Researcher: The target is dTTP/UTP pyrophosphatase from Gammaproteobacteria: MPQLVLASTSPRRRELLAQLGVNFEVLAMAVDEQPLPGELAADHVCRLALAKARAAAAQLGPQACVLGADTVVVLDGEIFGKPVDRDAAAAMLRRLSGHTHTVLSAVARVQGGAHVVRLSESEVTFRTLSPAEIAAYCDTGEPLDKAGAYAIQGRAAAFIRHLEGSYSGVMGLPLFETADLLAGAGVLVRD

The starting design is a 63-residue minibinder: RRTFTKEIPGDPTPEDVRRLYDELEEAYREGDELAYAVLYQLLLAALPEEERAPVIEKHLRRQ

Predicted complex (target, then binder):
């Protein structure tokens, strides 16, 4: 079986990938994550997922199966990435409060130069959040290192009135799409 | 759900590239925005850098 490598240091992506019962290693190379001028969110997230997989694959032998992933929160066409600090996290949560936003999550596989990309789209609806709730949530530290300043699997679950789409996709690695990519690589035995 | 699952080889043939162009155009005609985004990135990845500009320009006009 080929070596499986996750091109991400995200604890959530490691936990998600492990749910598929596969063994893997982690190797993530820095990539420029800045959106290109005028770039649509779907293009951005697919480009980054592929870029991360390719950057790690360049450091590995041709047999390695490399997964890259990227996740963005989108509201009114604006991409919400990871907040740089607590104040940025609070600002993002104020923007998402009381609205439905989109979460786009892409996964890419690179193996021997060959590649495939899949894209997951979900809609997440927040109830209105009070300033005190936002402050308390930011104090937990949970918002840091997360697109849109929240974790669906954490305390922010209490903010989410409705989800349409992929729970794992919102967490950061869409497992339906990932399992399909791994089956195509001979890493996972299934349909 | 599955929109496009075929692997694109590291040294794609002219037929592989033509198929990507055809599938991209079909996704556009159907208004399948997610499939279009995936196919666009796969097509760019399949082309040498010097051949990407016309594809990028057409994509930008479609926005």
């Amino acid at each position: 079986m080929p070596q499986l490598v996750l091109a991400s240091t995200s604890p959530r992506r490691r936990e998600l990938l492990a749910q598929l019962g596969v063994n893997f290693e982690v190797l993530a190379m820095a990539v420029d994550e800045q959106p290109l001028p005028g770039e649509l969110a779907a293009d951005h997230v697919c480009r980054l997922a592929l870029a991360k997989a390719r950057a790690a694959a360049a450091q590995l032998g041709p047999q390695a199966c490399v997964l890259g992933a990227d996740t963005v929160v989108v509201l009114d066409g604006e991409i919400f990435g990871k907040p740089v600090d607590r104040d940025a996290a609070a600002a993002m949560l104020r923007r998402l409060s009381g609205h439905t936003h989109t979460v786009l999550s892409a996964v890419a596989r690179v193996q021997g130069g060959a590649h495939v990309v899949r894209l997951s789209e979900s809609e997440v609806t927040f109830r209105t959040l009070s300033p005190a709730e936002i402050a308390a949530y930011c104090d937990t530290g949970e918002p840091l290192d997360k697109a849109g300043a929240y974790a669906i699997q954490g305390r922010a679950a209490a903010f989410i009135r409705h989800l349409e789409g992929s729970y794992s996709g919102v967490m950061g690695l869409p497992l339906f799409e990932t399992a399909d990519l791994l089956a195509g690589a001979g890493v996972l035995v299934r349909d | 759900r599955r929109t496009f699952t075929k692997e694109i080889p590291g040294d794609p043939t002219p037929e592989d590239v033509r198929r990507l162009y055809d599938e991209l155009e079909e996704a556009y005609r159907e208004g399948d925005e997610l499939a279009y985004a995936v196919l666009y990135q796969l097509l760019l990845a399949a082309l040498p850098e010097e051949e990407r500009a016309p594809v990028i320009e057409k994509h930008l006009r479609r926005q």

Where does it sit?

Modeller: The binder's opening loop runs beside the target strand around His115 and Arg118. Its second helix lies between that strand and a helical target surface bearing Ala42, Asp43 and Arg47, and its third helix also reaches Asp43. All structures and binding changes here are computed predictions, unconfirmed by measurement.

Researcher: What happens on mutating the binder's glutamine 41 to tyrosine?

Modeller: Gln41, in the second helix, rests against target Cys46 and Arg47. Predicted affinity is far lower, and the mutant has no reliable pose. The ring may be too bulky here. The start remains the working design.

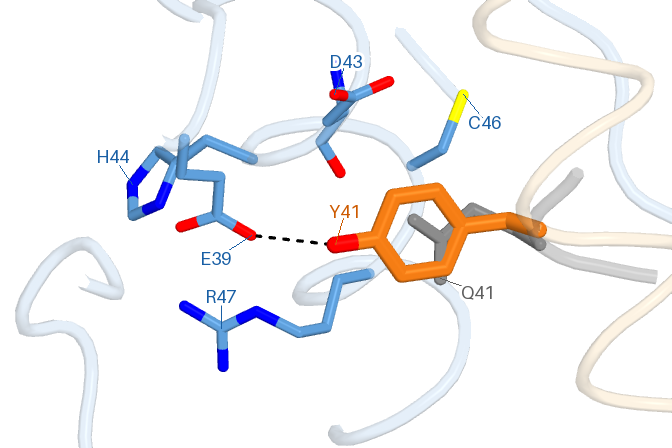
Glutamine 41 to tyrosine, with the old side chain gray, the new one orange, and target residues including Asp43, Cys46 and Arg47 blue. Throughout, dashed lines are the polar contacts of just the one model drawn; some don't hold up in repeat predictions, and the text doesn't count them.

Researcher: And alanine 46 to tyrosine?

Modeller: This second-helix alanine only grazes target His115. Predicted affinity is lower, so alanine stays. The tyrosine hydrogen-bonds to the His115 backbone and the binder's loop gains bonds to target Arg118, but packing against target Ala114, His115 and Val116 is lost. Accommodating the ring may displace its neighbours.

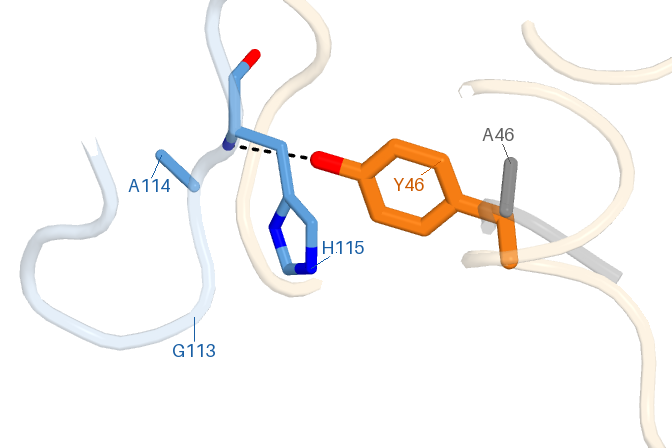
Alanine 46 to tyrosine, beside target Gly113, Ala114 and His115.

Researcher: What about lysine 6 to methionine?

Modeller: Lys6, in the opening loop, brushes target His115 and Val116. The mutant's predicted affinity is far higher, and it becomes the working design. Methionine touches those residues just as lightly, while binder Thr5 gains a hydrogen bond to target Arg118. The contacts hardly explain so large a gain.

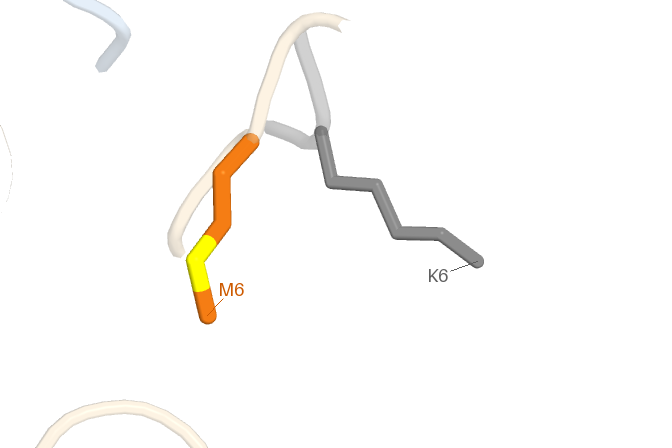
Lysine 6 to methionine in the binder.

Researcher: How does alanine 37 to isoleucine fare?

Modeller: Ala37, in the second helix, sits against target Ala42. Predicted affinity is much lower, so the mutation is dropped. Isoleucine reaches target Asp43 as well, but probably crowds a spot where the helices approach closely.

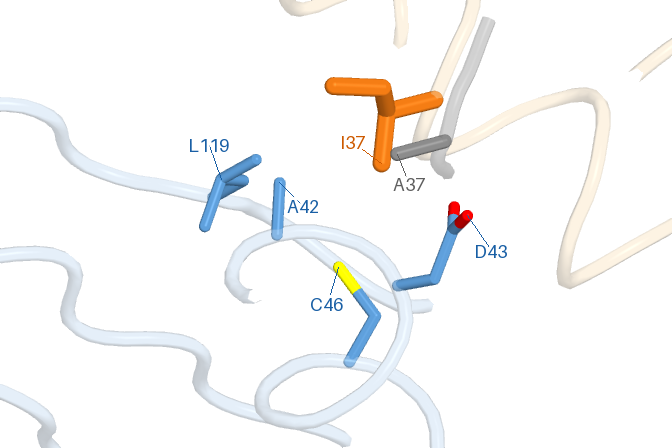
Alanine 37 to isoleucine, with target Ala42, Asp43, Cys46 and Leu119.

Researcher: And histidine 59 to arginine?

Modeller: His59, in the third helix, hydrogen-bonds to target Asp43. Predicted affinity is higher, and arginine joins the working design. It forms a salt bridge with Asp43, likely helped by its dependable positive charge. Binder Gln41 also gains a bond to the Asp43 backbone, and binder Leu60 meets target Glu39, although binder Arg52 comes near the similarly charged target Arg54.

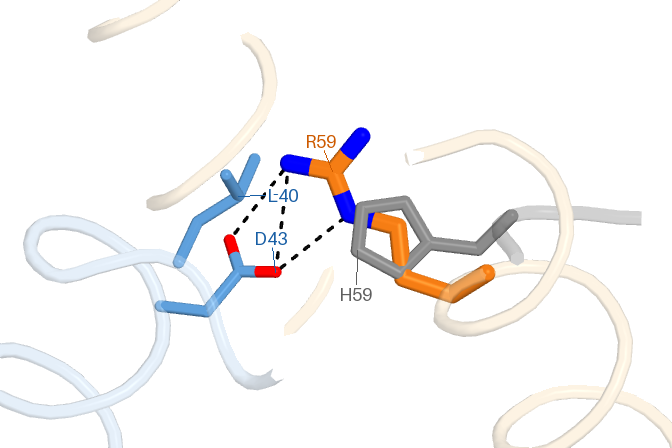
Histidine 59 to arginine, with target Leu40 and Asp43.

Researcher: What does isoleucine 8 to leucine do?

Modeller: Ile8, in the loop, leans on target His115 and shares a backbone hydrogen bond with it. Predicted affinity is about the same, and the working design stands. Leucine keeps both contacts, though the second helix loses some strand packing. A backbone bond plausibly tolerates either side chain.

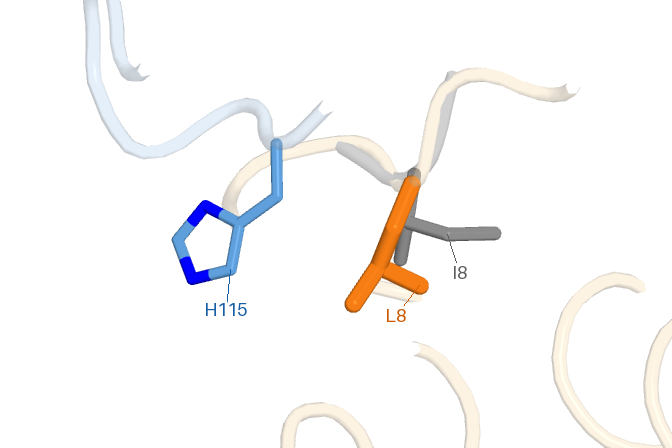
Isoleucine 8 to leucine, beside target His115.

Researcher: Threonine 3 to asparagine?

Modeller: This loop threonine has no lasting target contact. Predicted affinity is essentially unchanged, so it stays. Asparagine adds a hydrogen bond to target Arg118, which perhaps merely replaces bonds to water.

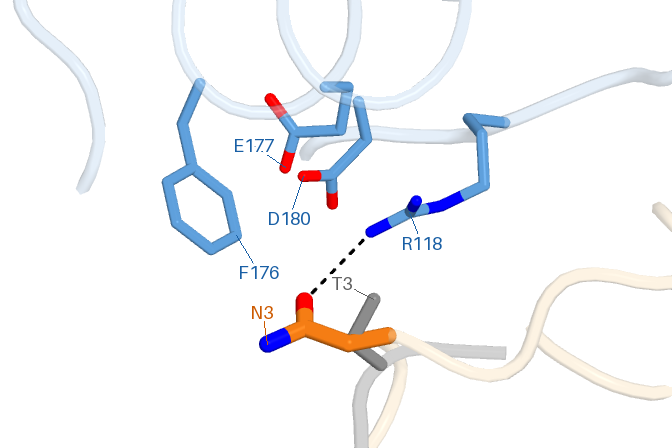
Threonine 3 to asparagine, with target Arg118, Phe176, Glu177 and Asp180.

Researcher: What about valine 38 to leucine?

Modeller: Val38, in the second helix, nestles against target Val117 and Leu119. With leucine, predicted affinity is far lower, and valine is retained. The Leu119 contact disappears, as does that between binder Leu60 and target Glu39. Shape seems to matter here beyond hydrophobicity.

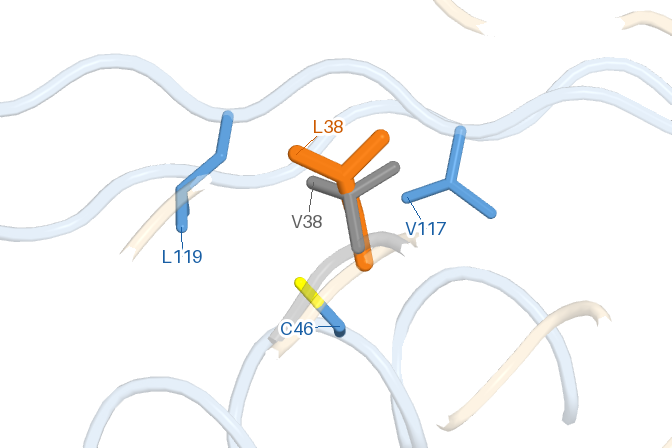
Valine 38 to leucine, with target Cys46, Val117 and Leu119.

Researcher: And glutamate 7 to arginine?

Modeller: Glu7, in the loop, forms a salt bridge with target Arg109 and lies against Ala114 and Val116. Predicted affinity is far lower, with no dependable pose, so glutamate stays. The reversal presumably turns attraction to Arg109 into repulsion.

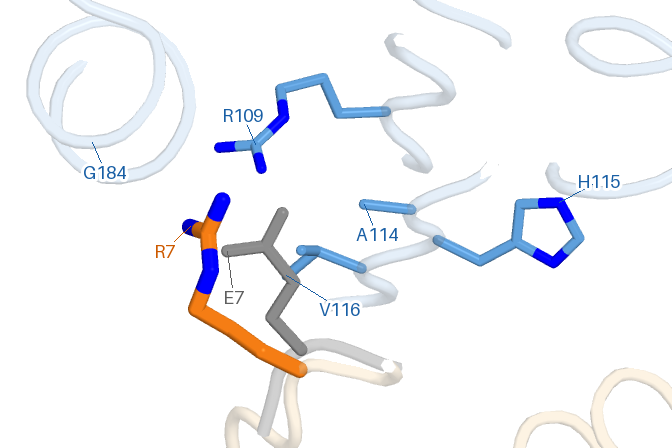
Glutamate 7 to arginine, near target Arg109, Ala114 and Val116.

Researcher: How about leucine 34 to tyrosine?

Modeller: Leu34, in the second helix, touches target Leu119 and Glu121. Predicted affinity holds roughly level, leaving the working design as it is. Tyrosine keeps those contacts and adds target Ala42 and Leu104, suggesting spare room that offers little reward for filling it.

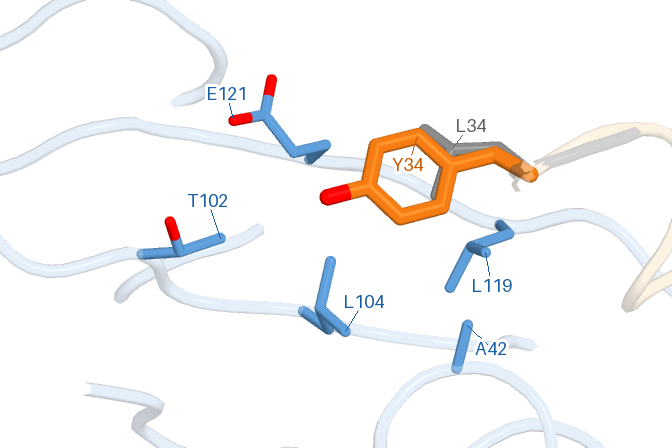
Leucine 34 to tyrosine, with target Ala42, Leu104, Leu119 and Glu121.

Researcher: Suppose a mutant combines phenylalanine 4 to isoleucine, leucine 34 to aspartate, leucine 42 to isoleucine and leucine 60 to alanine?

Modeller: Phe4 skims target Val117 and Arg118, and Leu34 meets target Leu119 and Glu121. Leu42 covers target His115 through Val117, and Leu60 touches target Glu39. Predicted affinity is lower, and none is kept. Asp34 puts negative charge beside Glu121, Ile42 loses Val116 but gains a backbone hydrogen bond with His115, and Ala60 loses contact. Repulsion may contribute, but no mutation is isolated.

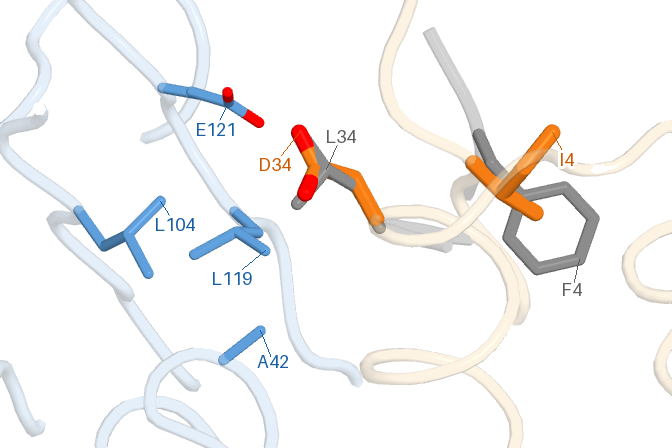
Leucine 34 to aspartate and phenylalanine 4 to isoleucine, with target Leu119 and Glu121.

Researcher: What of phenylalanine 4 to tyrosine, glutamine 41 to phenylalanine, arginine 59 to histidine and leucine 60 to lysine?

Modeller: Phe4 lightly touches the target strand, Gln41 and Arg59 both bond to target Asp43, and Leu60 meets target Glu39. Predicted affinity is far lower, and the set is discarded. No trustworthy pose emerges, though giving up both of those Asp43 interactions is a plausible cause.

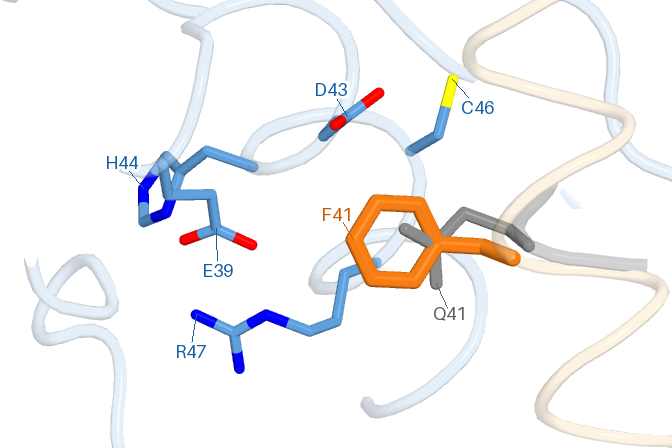
Glutamine 41 to phenylalanine, laid onto the earlier design's pose, near target Asp43, Cys46 and Arg47.

Researcher: And glycine 10 to alanine, tyrosine 28 to lysine, glutamine 41 to tyrosine and leucine 44 to isoleucine?

Modeller: Gly10 grazes target Gly112 through Ala114, and Gln41 engages target Asp43, Cys46 and Arg47. The other two make no stable contact. Predicted affinity is much lower and the pose uncertain, so nothing carries forward. Tyr41 could suffice to explain this, given its effect alone.

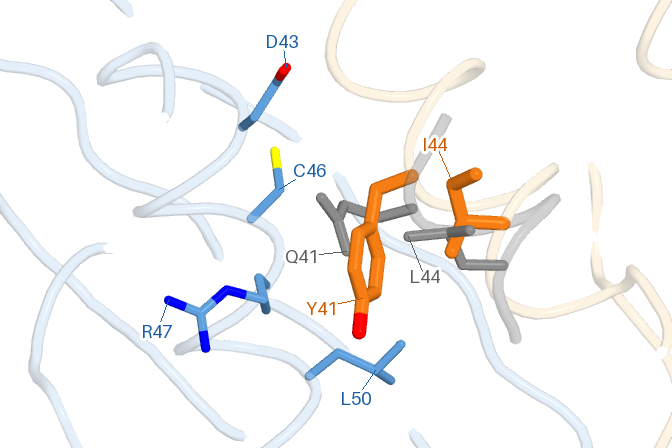
Glutamine 41 to tyrosine and leucine 44 to isoleucine, with target Asp43, Cys46, Arg47 and Leu50.

Researcher: Glutamine 63 to glycine?

Modeller: The binder's terminal residue rests on target Leu40. Predicted affinity barely moves, and glutamine remains. Glycine gives up that contact, which suggests it contributes little.

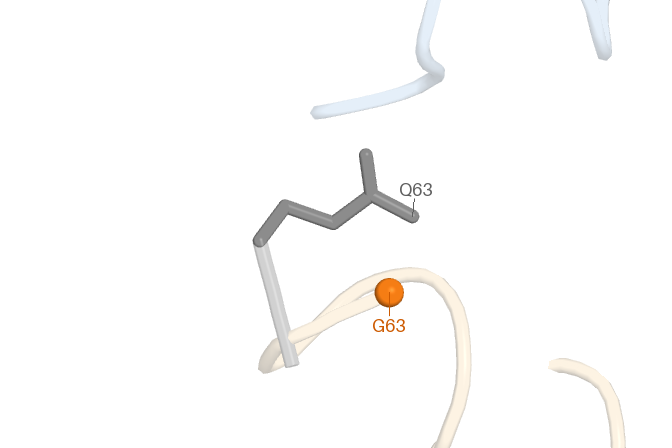
Glutamine 63 to glycine, with the old binder laid onto the new pose.

Researcher: What happens with glutamate 7 to aspartate?

Modeller: Glu7 pairs with target Arg109 while lying across Ala114 and Val116. Predicted affinity is far lower, so glutamate is kept. Aspartate preserves the salt bridge but loses the packing, and binder Leu60 leaves target Glu39. This position apparently needs length as well as negative charge.

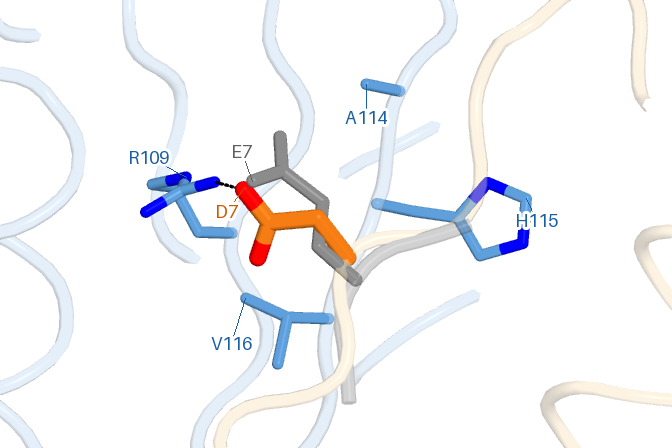
Glutamate 7 to aspartate, with target Arg109, Ala114, His115 and Val116.

Researcher: How about threonine 5 to glutamate, isoleucine 8 to leucine, leucine 34 to valine and alanine 45 to isoleucine?

Modeller: Thr5 hydrogen-bonds to target Arg118, Ile8 and Ala45 touch target His115, and Leu34 meets target Leu119 and Glu121. Predicted affinity is higher, and all four enter the working design.

Binder Glu5 forms a salt bridge with Arg118 and touches target Val116, despite lying near target Asp180. From the second helix, Ile45 extends to target Leu50 and Arg54, and Gln41 also reaches Leu50. Binder Leu8 keeps only its backbone bond, Val34 loses Glu121, and some other strand packing goes. The new charge pair and helix packing may outweigh the losses, but neither can be credited alone.

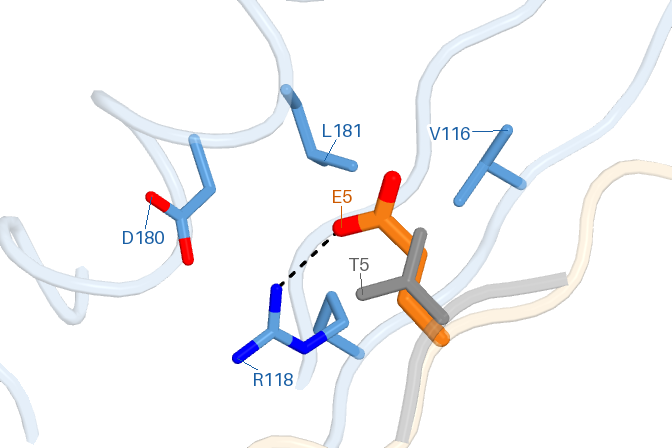
Threonine 5 to glutamate, with target Val116, Arg118, Asp180 and Leu181.

Researcher: And glutamate 5 to threonine, valine 34 to leucine, isoleucine 45 to valine and leucine 60 to lysine?

Modeller: Glu5 pairs with target Arg118, Val34 touches target Leu119, Ile45 spans target Leu50, Arg54 and His115, and Leu60 now meets target Gly38. Predicted affinity is about the same, so the working design stands. Thr5 hydrogen-bonds to target Arg118 and Asp180, Leu34 regains target Glu121, Val45 keeps Arg54 and His115, and Lys60 makes no steady contact. The salt bridge at position 5 thus looks replaceable, and a branched residue at 45 may be useful in both designs.

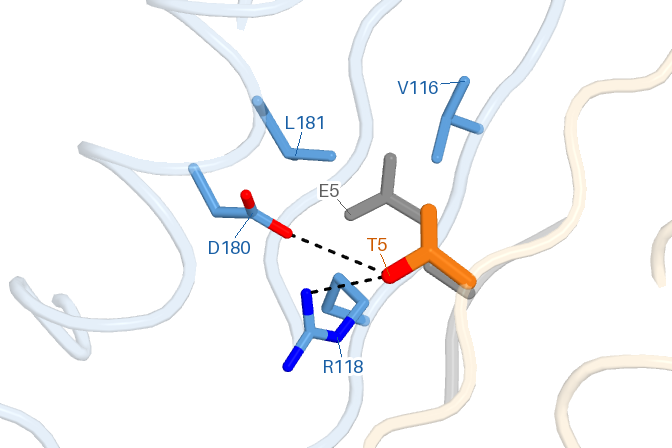
Glutamate 5 to threonine, with target Val116, Arg118, Asp180 and Leu181.

Researcher: Which design is best overall?

Modeller: The one carrying Glu5, Met6, Leu8, Val34, Ile45 and Arg59: RRTFEMELPGDPTPEDVRRLYDELEEAYREGDEVAYAVLYQLLLIALPEEERAPVIEKRLRRQ

Its predicted affinity is far higher than the starting design's, and its interface is modelled with confidence.

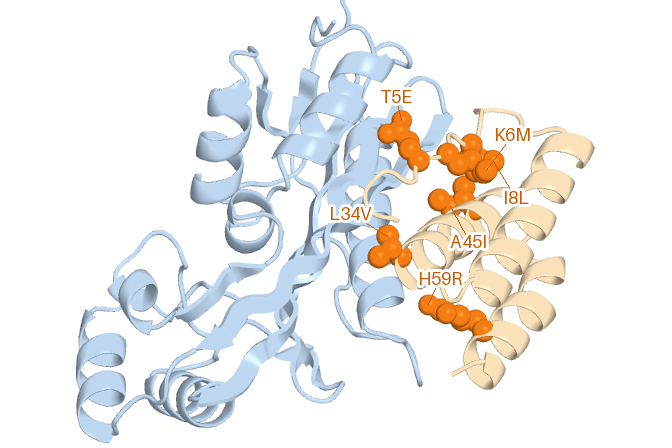
The final complex, with the target pale blue, the binder pale orange and side chains that differ from the start as orange spheres.

Researcher: So what does this target want from a binder?

Modeller: Along the binder's loop, the predictions favor glutamate at 7 for target Arg109, a backbone bond from 8 to target His115, and glutamate or threonine at 5 for target Arg118. They prefer methionine to lysine at 6, for unclear reasons.

In the binder's helices, they favor small Ala37, compact Val38, polar Gln41, and Arg59 opposite target Asp43. A branched hydrophobic residue at 45 looks helpful, though only combined mutants support that. Position 34 accepts several uncharged side chains.

The predictions argue against aromatic rings at binder positions 41 and 46, extra bulk at 37 and 38, shortening or reversing the charge of Glu7, and, more tentatively, an acid at 34 beside target Glu121.